# Recognising a helical leucine on isopentenyl-diphosphate Delta-isomerase

A leucine sits on a helix of the target, a nonpolar side chain with acidic glutamates for neighbours. The target is isopentenyl-diphosphate Delta-isomerase from Actinomycetes, an enzyme of isoprenoid biosynthesis, and its designed partner is an 89-residue minibinder.

Target sequence: MTSRERSTGADPGARPDQGRDQDDLVVLVDDLGRPCGTAPRGHVHGSATPRHLAFSCHVLDGAGRVLVTRRALGKRSWPGVWTNAFCGHPRPGEAVVQAVRRRAADELGLTLPTPPRVVLPAFSYSAVDDAGTEENELCPVLVAVVGTDAPAPDPDPTEVAAWRWVAVEDLVVAADVAPWAFSPWLVAQLGELEALGGLEAAAVEAVPSPAVAWAADA

Starting binder: MRVLTAEELALLATYAGAIARLARRARGNPEKYEFYKRIARAATYGEEQELSDEEFDRLLEALEEIMEEDPGNRRYRRAYRFLRRIRRR

Computed backbone of the complex, before any changes:
Amino acid sequence: MTSRERSTGADPGARPDQGRDQDDLVVLVDDLGRPCGTAPRGHVHGSATPRHLAFSCHVLDGAGRVLVTRRALGKRSWPGVWTNAFCGHPRPGEAVVQAVRRRAADELGLTLPTPPRVVLPAFSYSAVDDAGTEENELCPVLVAVVGTDAPAPDPDPTEVAAWRWVAVEDLVVAADVAPWAFSPWLVAQLGELEALGGLEAAAVEAVPSPAVAWAADA
Amino acid sequence: MRVLTAEELALLATYAGAIARLARRARGNPEKYEFYKRIARAATYGEEQELSDEEFDRLLEALEEIMEEDPGNRRYRRAYRFLRRIRRR
């Protein structure tokens, strides 16, 4: 009983992420998206937050539907909010595609049958709150296609409270007319994708090598 | 005419989302829509772009409007200063 059995499950609500082995380290990136260091996640936010690498992933069934998830009520940020399938942070030395596969399995119990595709390679999320704390992410957006006969998601309940398959067209309309009902990054991502021909079209279009350098290391 | 380099496109990528929103708002104006869509794709995918001086000036005006709508965004201001310097080249 005196053991360290509290290493991961003792306080899941105190951390916004799961998979705590190296989850405290994020990859710092320069203005061109090149990896240029690491930092503990708890120490990256301040009055001049360094840019760091994340990802966001949409999951399609290949028949016109996209997976939406509701963030668990215990999440530190945006608890209970409906959003894309999952997000995450690549570990140091981990390719973004590998991080996507790892988080799909860990957060949703999904095995991706084909490699996820990059649809918004330079999507960035930057904000300064009222206290002057800056959020500064280079957050490529990817799409994975699982097919209509894939097993249902088996989510980690500390990360995901609910999930639904919804028609892509319906989600785009809902996010446009009621943006406050969703995470701000989902709304922004759908808006950008709609200007480029839509999420489904982006998922099949060949993506040129992006100007941001993180892709050179993917 | 001038061609945006990969480094210039990477700086423009800071604006990719805002430019895409301008495209969406400009759907009723085909000329603006096609211009913003082309720039949003270039910023998003790193596609080479040739811009006339008039198109570059239009781009800088659009970026100024974006910065006015989000004045706290330091990355917008940093990228704008660099791109404006290139225009005067």

The leucine is target L196, and binder residues R41, T44 and Y45 initially gather around it from helix 2. All structures and binding outcomes described here are computed rather than measured.

## 1. Candidate R24K/K37R/T44I

The predicted binding outlook for R24K/K37R/T44I is positive relative to the start. On binder helix 1, K24 preserves arginine's salt bridge with target D176. On helix 2, R37 hydrogen-bonds to the backbone of target A195, which lysine only grazes. Binder I44 meets target L120 and L196 as threonine does, but offers these leucines a wholly nonpolar surface.

Binder G17 gains a backbone hydrogen bond to target E192, while binder Y45 loses its bond to the backbone of target V119. No single mutation can take the credit, and all three carry forward.

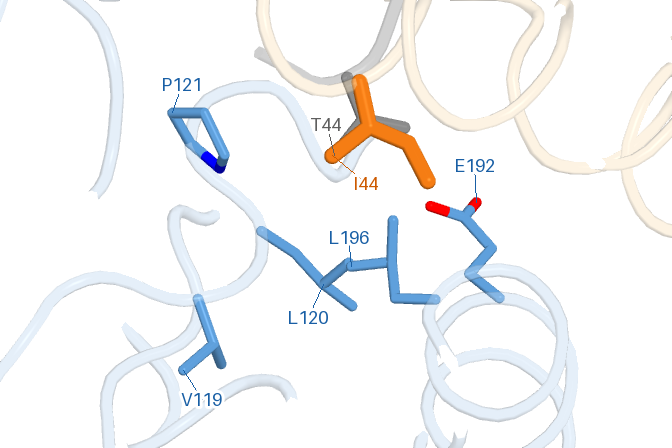
T44I beside target L120, E192 and L196, with the old side chain gray, the new one orange and target residues blue. Only one of the repeated predictions is pictured each time, with dashes for its possible hydrogen bonds; some don't hold up in repeat predictions, and the text doesn't count them.

## 2. Candidate Y45R

On evaluation, Y45R is predicted to bind far more strongly than the best design so far. Tyrosine at this helix 2 position rests against target L196 and V207. Arginine keeps the L196 contact and forms a salt bridge with target E205, so its hydrocarbon stem and charged tip plausibly suit this mixed surface.

Elsewhere, binder L11 meets target D31, binder R27 pairs with target D176, and binder R37 settles against target A195. Y45R is retained.

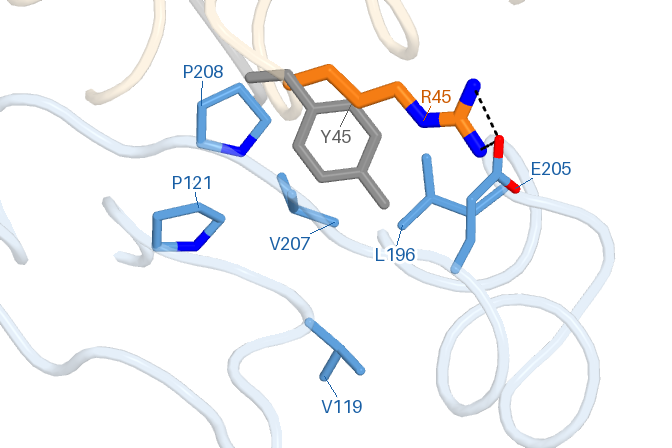
Y45R with target L196, E205 and V207.

## 3. Candidate A13S

What A13S does, in the model, is reduce binding. Alanine on binder helix 1 only brushes target A122, and serine brushes both A122 and V212. Although binder R45 and E47 reach target P208, binder L11, A20 and R27 lose their respective contacts with target D31, E192 and D176. A hydroxyl with no evident partner may disturb the seating of the helix. Alanine stays.

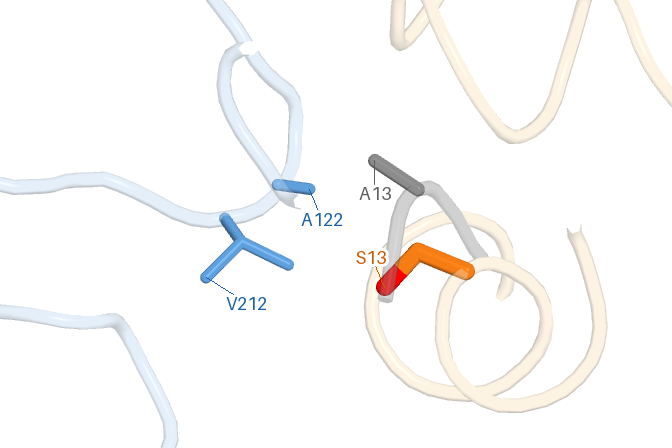
A13S near target A122 and V212.

## 4. Candidate L11A

The L11A variant is expected to bind the target less well. Leucine on binder helix 1 lies against target D31 and L32, whereas alanine makes no lasting contact. Binder E7 also leaves target L32, though binder R45 gains target P208. A methyl group appears too short to support this edge of the interface, and leucine is kept.

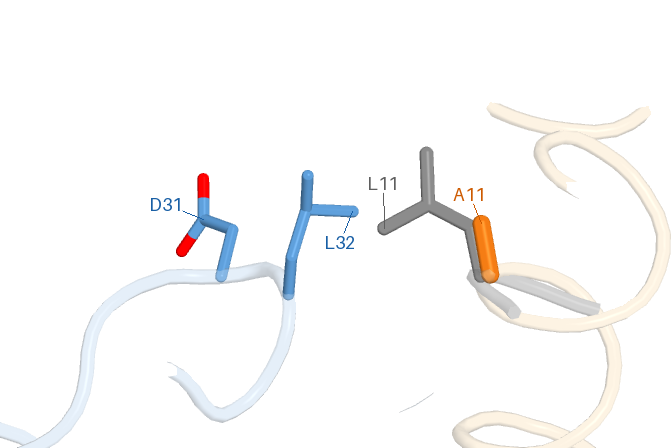
L11A opposite target D31 and L32.

## 5. Candidate R45F

For R45F, the computed binding outlook is strongly negative. The binder's arginine touches target L196 and pairs with E205, but phenylalanine can offer only nonpolar contact. The variant cannot be placed reliably, so its contacts are unknown. With both aromatic residues faring far worse than arginine, charge or flexibility probably matters here. R45 remains.

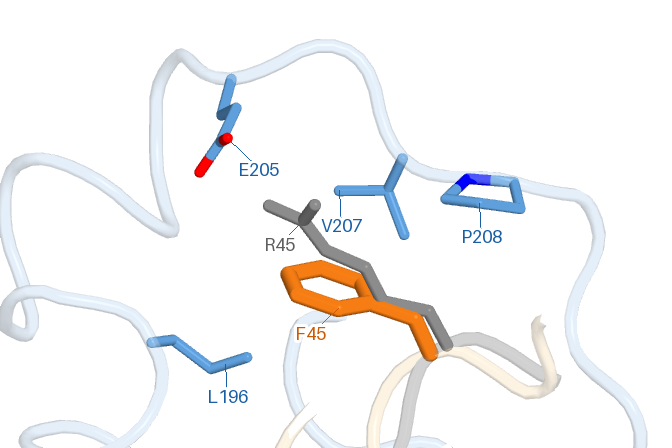
R45F with target L196, E205, V207 and P208.

## 6. Candidate A20S/A40R/R45K

Evaluation of A20S/A40R/R45K predicts far weaker binding than for the best design so far. Before mutation, binder A20 rests on target E192, binder A40 skims target A195, and binder R45 spans target L196 and E205. Afterwards, no dependable arrangement emerges. Added polarity at 20, crowding at 40 or lysine's smaller charged group at 45 could each contribute. None is adopted.

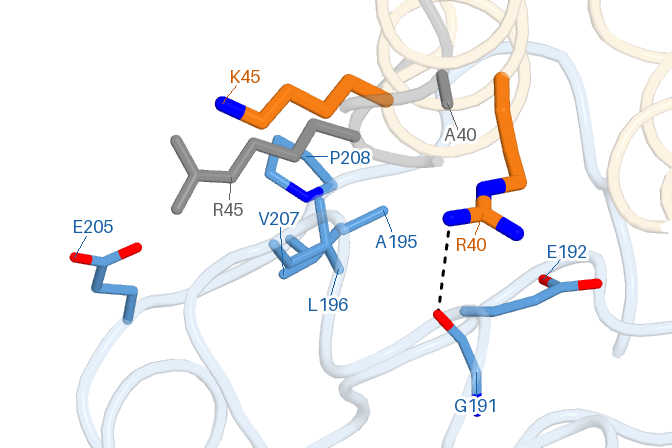
R45K and A40R near target E192, A195, L196 and E205.

## 7. Candidate R41I

The modelled effect of R41I is to reduce binding sharply. Isoleucine on binder helix 2 keeps arginine's contact with target L196 but cannot form its salt bridge to E205. The binder shifts, losing contacts from A20, R27 and R37. Binder R78 now pairs with target D31, but binder R75 approaches the like-charged target R51. Nonpolar contact at 41 seems insufficient to hold the orientation, and arginine stays.

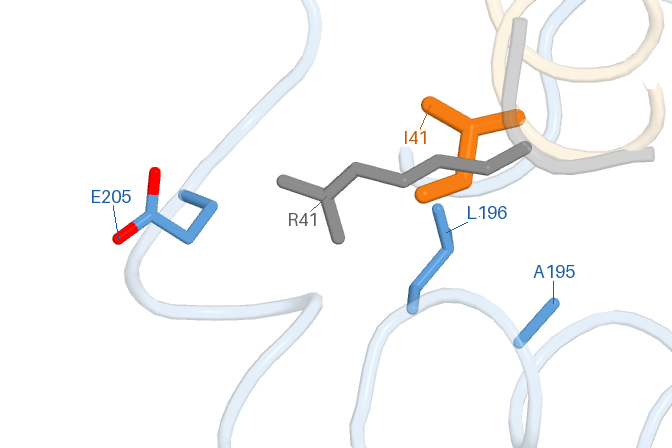
R41I beside target A195, L196 and E205.

## 8. Candidate A13N/I44L

The A13N/I44L variant is predicted to bind much worse. Binder N13 adds only a glancing approach to target E192 alongside that to A122. Binder L44 retains target E192 and L196 but loses L120. The binder moves, and its E7 and L11 leave the target's D31–L32 loop. Either altered branching at 44 or a larger polar group at 13 might be responsible. Both mutations are dropped.

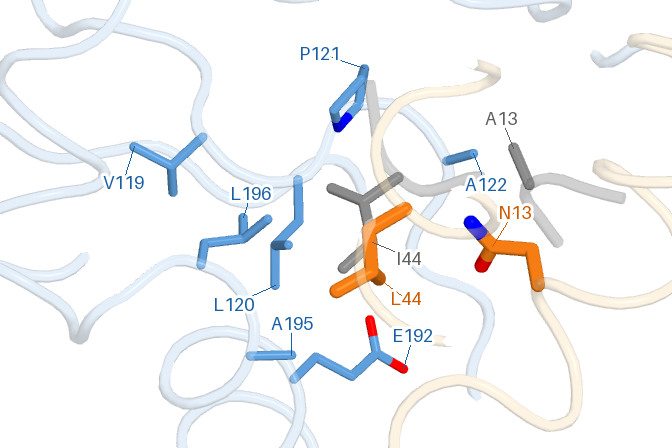
I44L and A13N with target L120, A122, E192 and L196.

## 9. Candidate R41V

R41V has a negative predicted binding outlook. Valine touches target A195 as well as L196, but the salt bridge to E205 disappears. As with isoleucine, the binder shifts, bringing its R78 to target D31 and its R75 near target R51. Binder L11, A20 and R27 lose contacts. The penalty is milder, yet it again suggests that R41 helps orient the binder. Valine is not kept.

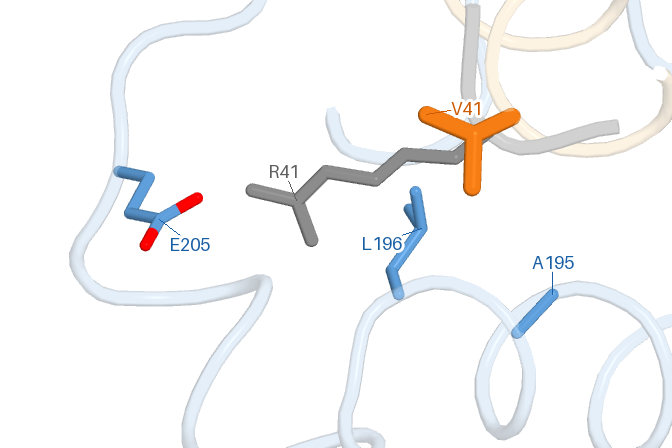
R41V facing target A195, L196 and E205.

## 10. Candidate L11I/K24R/I44T

When evaluated, L11I/K24R/I44T is expected to bind far more weakly than the best design so far. It reshapes the binder residue facing target D31 and L32, and restores the starting residues opposite target D176 and L120. No trustworthy placement results, so contacts cannot explain the loss. Threonine's hydroxyl may suit the target leucines poorly, but its effect is not isolated. The set is discarded.

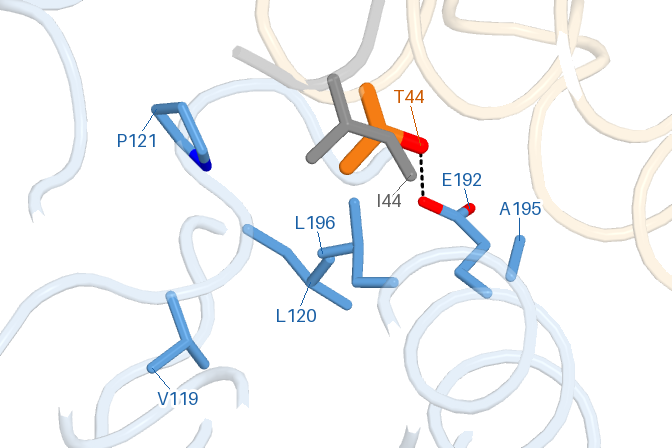
I44T among target L120, E192 and L196.

## 11. Candidate E7W/R27H/G46M

What E7W/R27H/G46M does is greatly reduce predicted binding. Binder E7 originally leans on target L32, binder R27 reaches from a loop to target D176 and E194, and binder G46 has no persistent contact. The variant's position is unresolved. Histidine, shorter and mostly neutral, is unlikely to sustain those salt bridges, though bulk at 7 or lost loop flexibility at 46 could also matter. None carries forward.

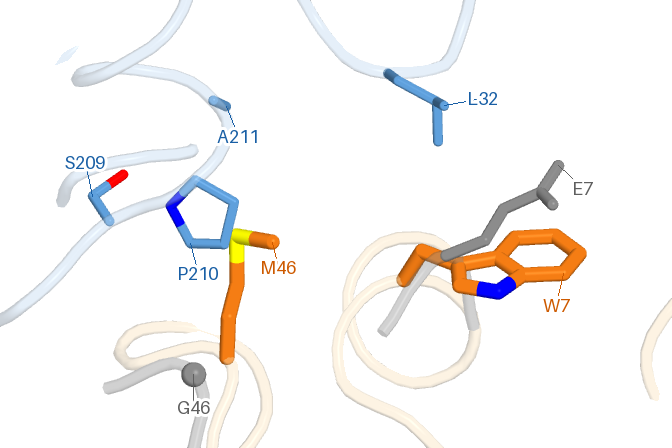
E7W and G46M, with the variant laid onto the earlier design's pose, near target L32, S209, P210 and A211.

## 12. Candidate R41E

The R41E variant binds much worse, according to the model. Glutamate puts a negative charge where the binder's arginine lies across target L196 and pairs with E205. Repulsion is a reasonable inference, although the bound geometry is too uncertain to show it. Arginine is retained.

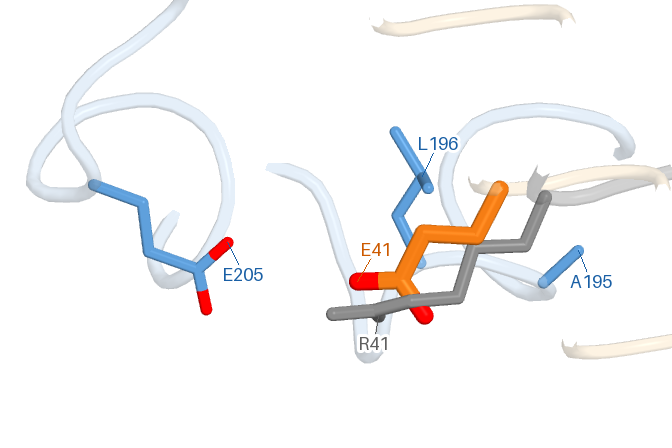
R41E near target A195, L196 and E205.

## 13. Candidate T14L/R41L/R45K

The modelled outlook for T14L/R41L/R45K is strongly negative. Binder T14, on helix 1, lightly touches target R51, A122 and S124, while both binder arginines engage target L196 and E205. The variant finds no reliable docking position. Losing the arginines fits the earlier results, but the larger leucine at 14 may share the blame. All three are set aside.

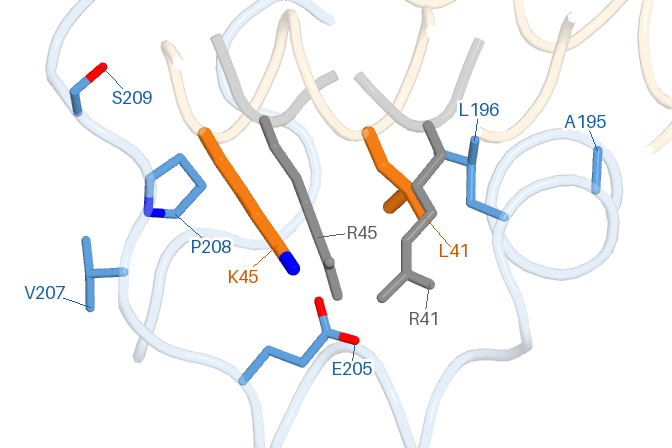
R45K and R41L with target A195, L196, E205 and V207.

## 14. Candidate F56V/R75Q

Evaluating F56V/R75Q gives stronger predicted binding than the best design so far. On binder helix 4, glutamine preserves arginine's hydrogen bond to the backbone of target S124. Position 56, on helix 3, has no sustained target contact with either side chain.

The contacts therefore do not explain the gain. Removing a positive charge that sometimes approaches target R51 may help, as might altered packing within the binder. Both mutations carry forward.

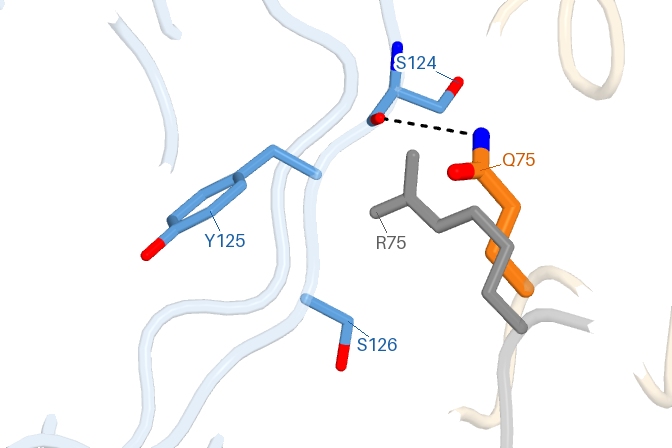
R75Q beside target S124, Y125 and S126.

## 15. Candidate E47I/Q49E/L51I

The computed effect of E47I/Q49E/L51I is to reduce binding. None of these binder loop positions holds a stable target contact before or after. Binder R41 regains a salt bridge to target E205 that is absent from the best design so far, but binder L11 loses target D31 and binder Q75 loses its bond to target S124. The effect is presumably indirect, and the mutations are rejected.

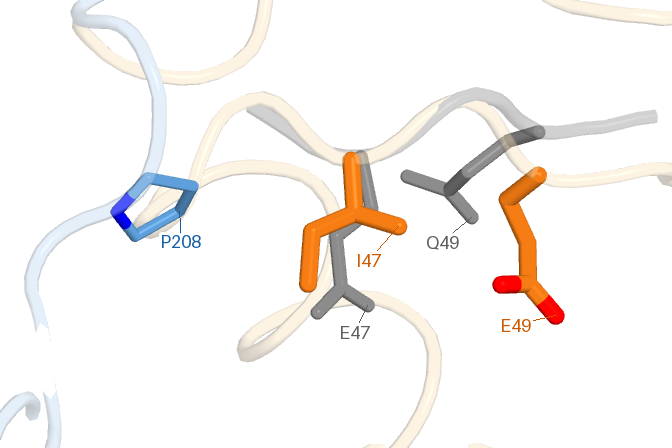
E47I and Q49E near target P208.

## What the target wants from a binder

The best design overall is candidate 14, which carries R24K/K37R/T44I/Y45R/F56V/R75Q. Its interface is confidently modelled, and it is predicted to bind far better than the start.

Final binder: MRVLTAEELALLATYAGAIARLAKRARGNPEKYEFYRRIARAAIRGEEQELSDEEVDRLLEALEEIMEEDPGNRQYRRAYRFLRRIRRR

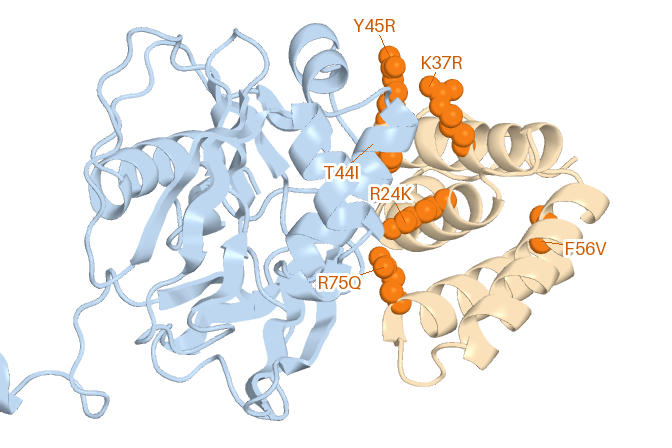
The whole final complex, with the target pale blue, the binder pale orange and side chains that differ from the start as orange spheres.

The predictions favor arginines at binder positions 41 and 45, where they cover target L196. Both can reach target E205, although neither salt bridge persists in the final model. Binder I44 supplies nonpolar contact with target L120 and L196, and binder R37 bonds to the backbone of target A195, though neither is tested alone.

Around this centre, the favored binder has a leucine at 11 against target D31 and L32, and a small alanine at 13. Its positive K24 and R27 face target D176, its compact G17 and A20 meet target E192, and its neutral Q75 bonds to target S124. Binder R27 and Y33 also engage target E194, and binder R74 pairs with target E134.

The predictions argue against aromatic residues at 45, branched aliphatic or acidic residues at 41, shortening at 11 and added polarity at 13. They favor surrounding the target's leucine with side chains that cover its nonpolar surface while offering positive charge to its acidic neighbours.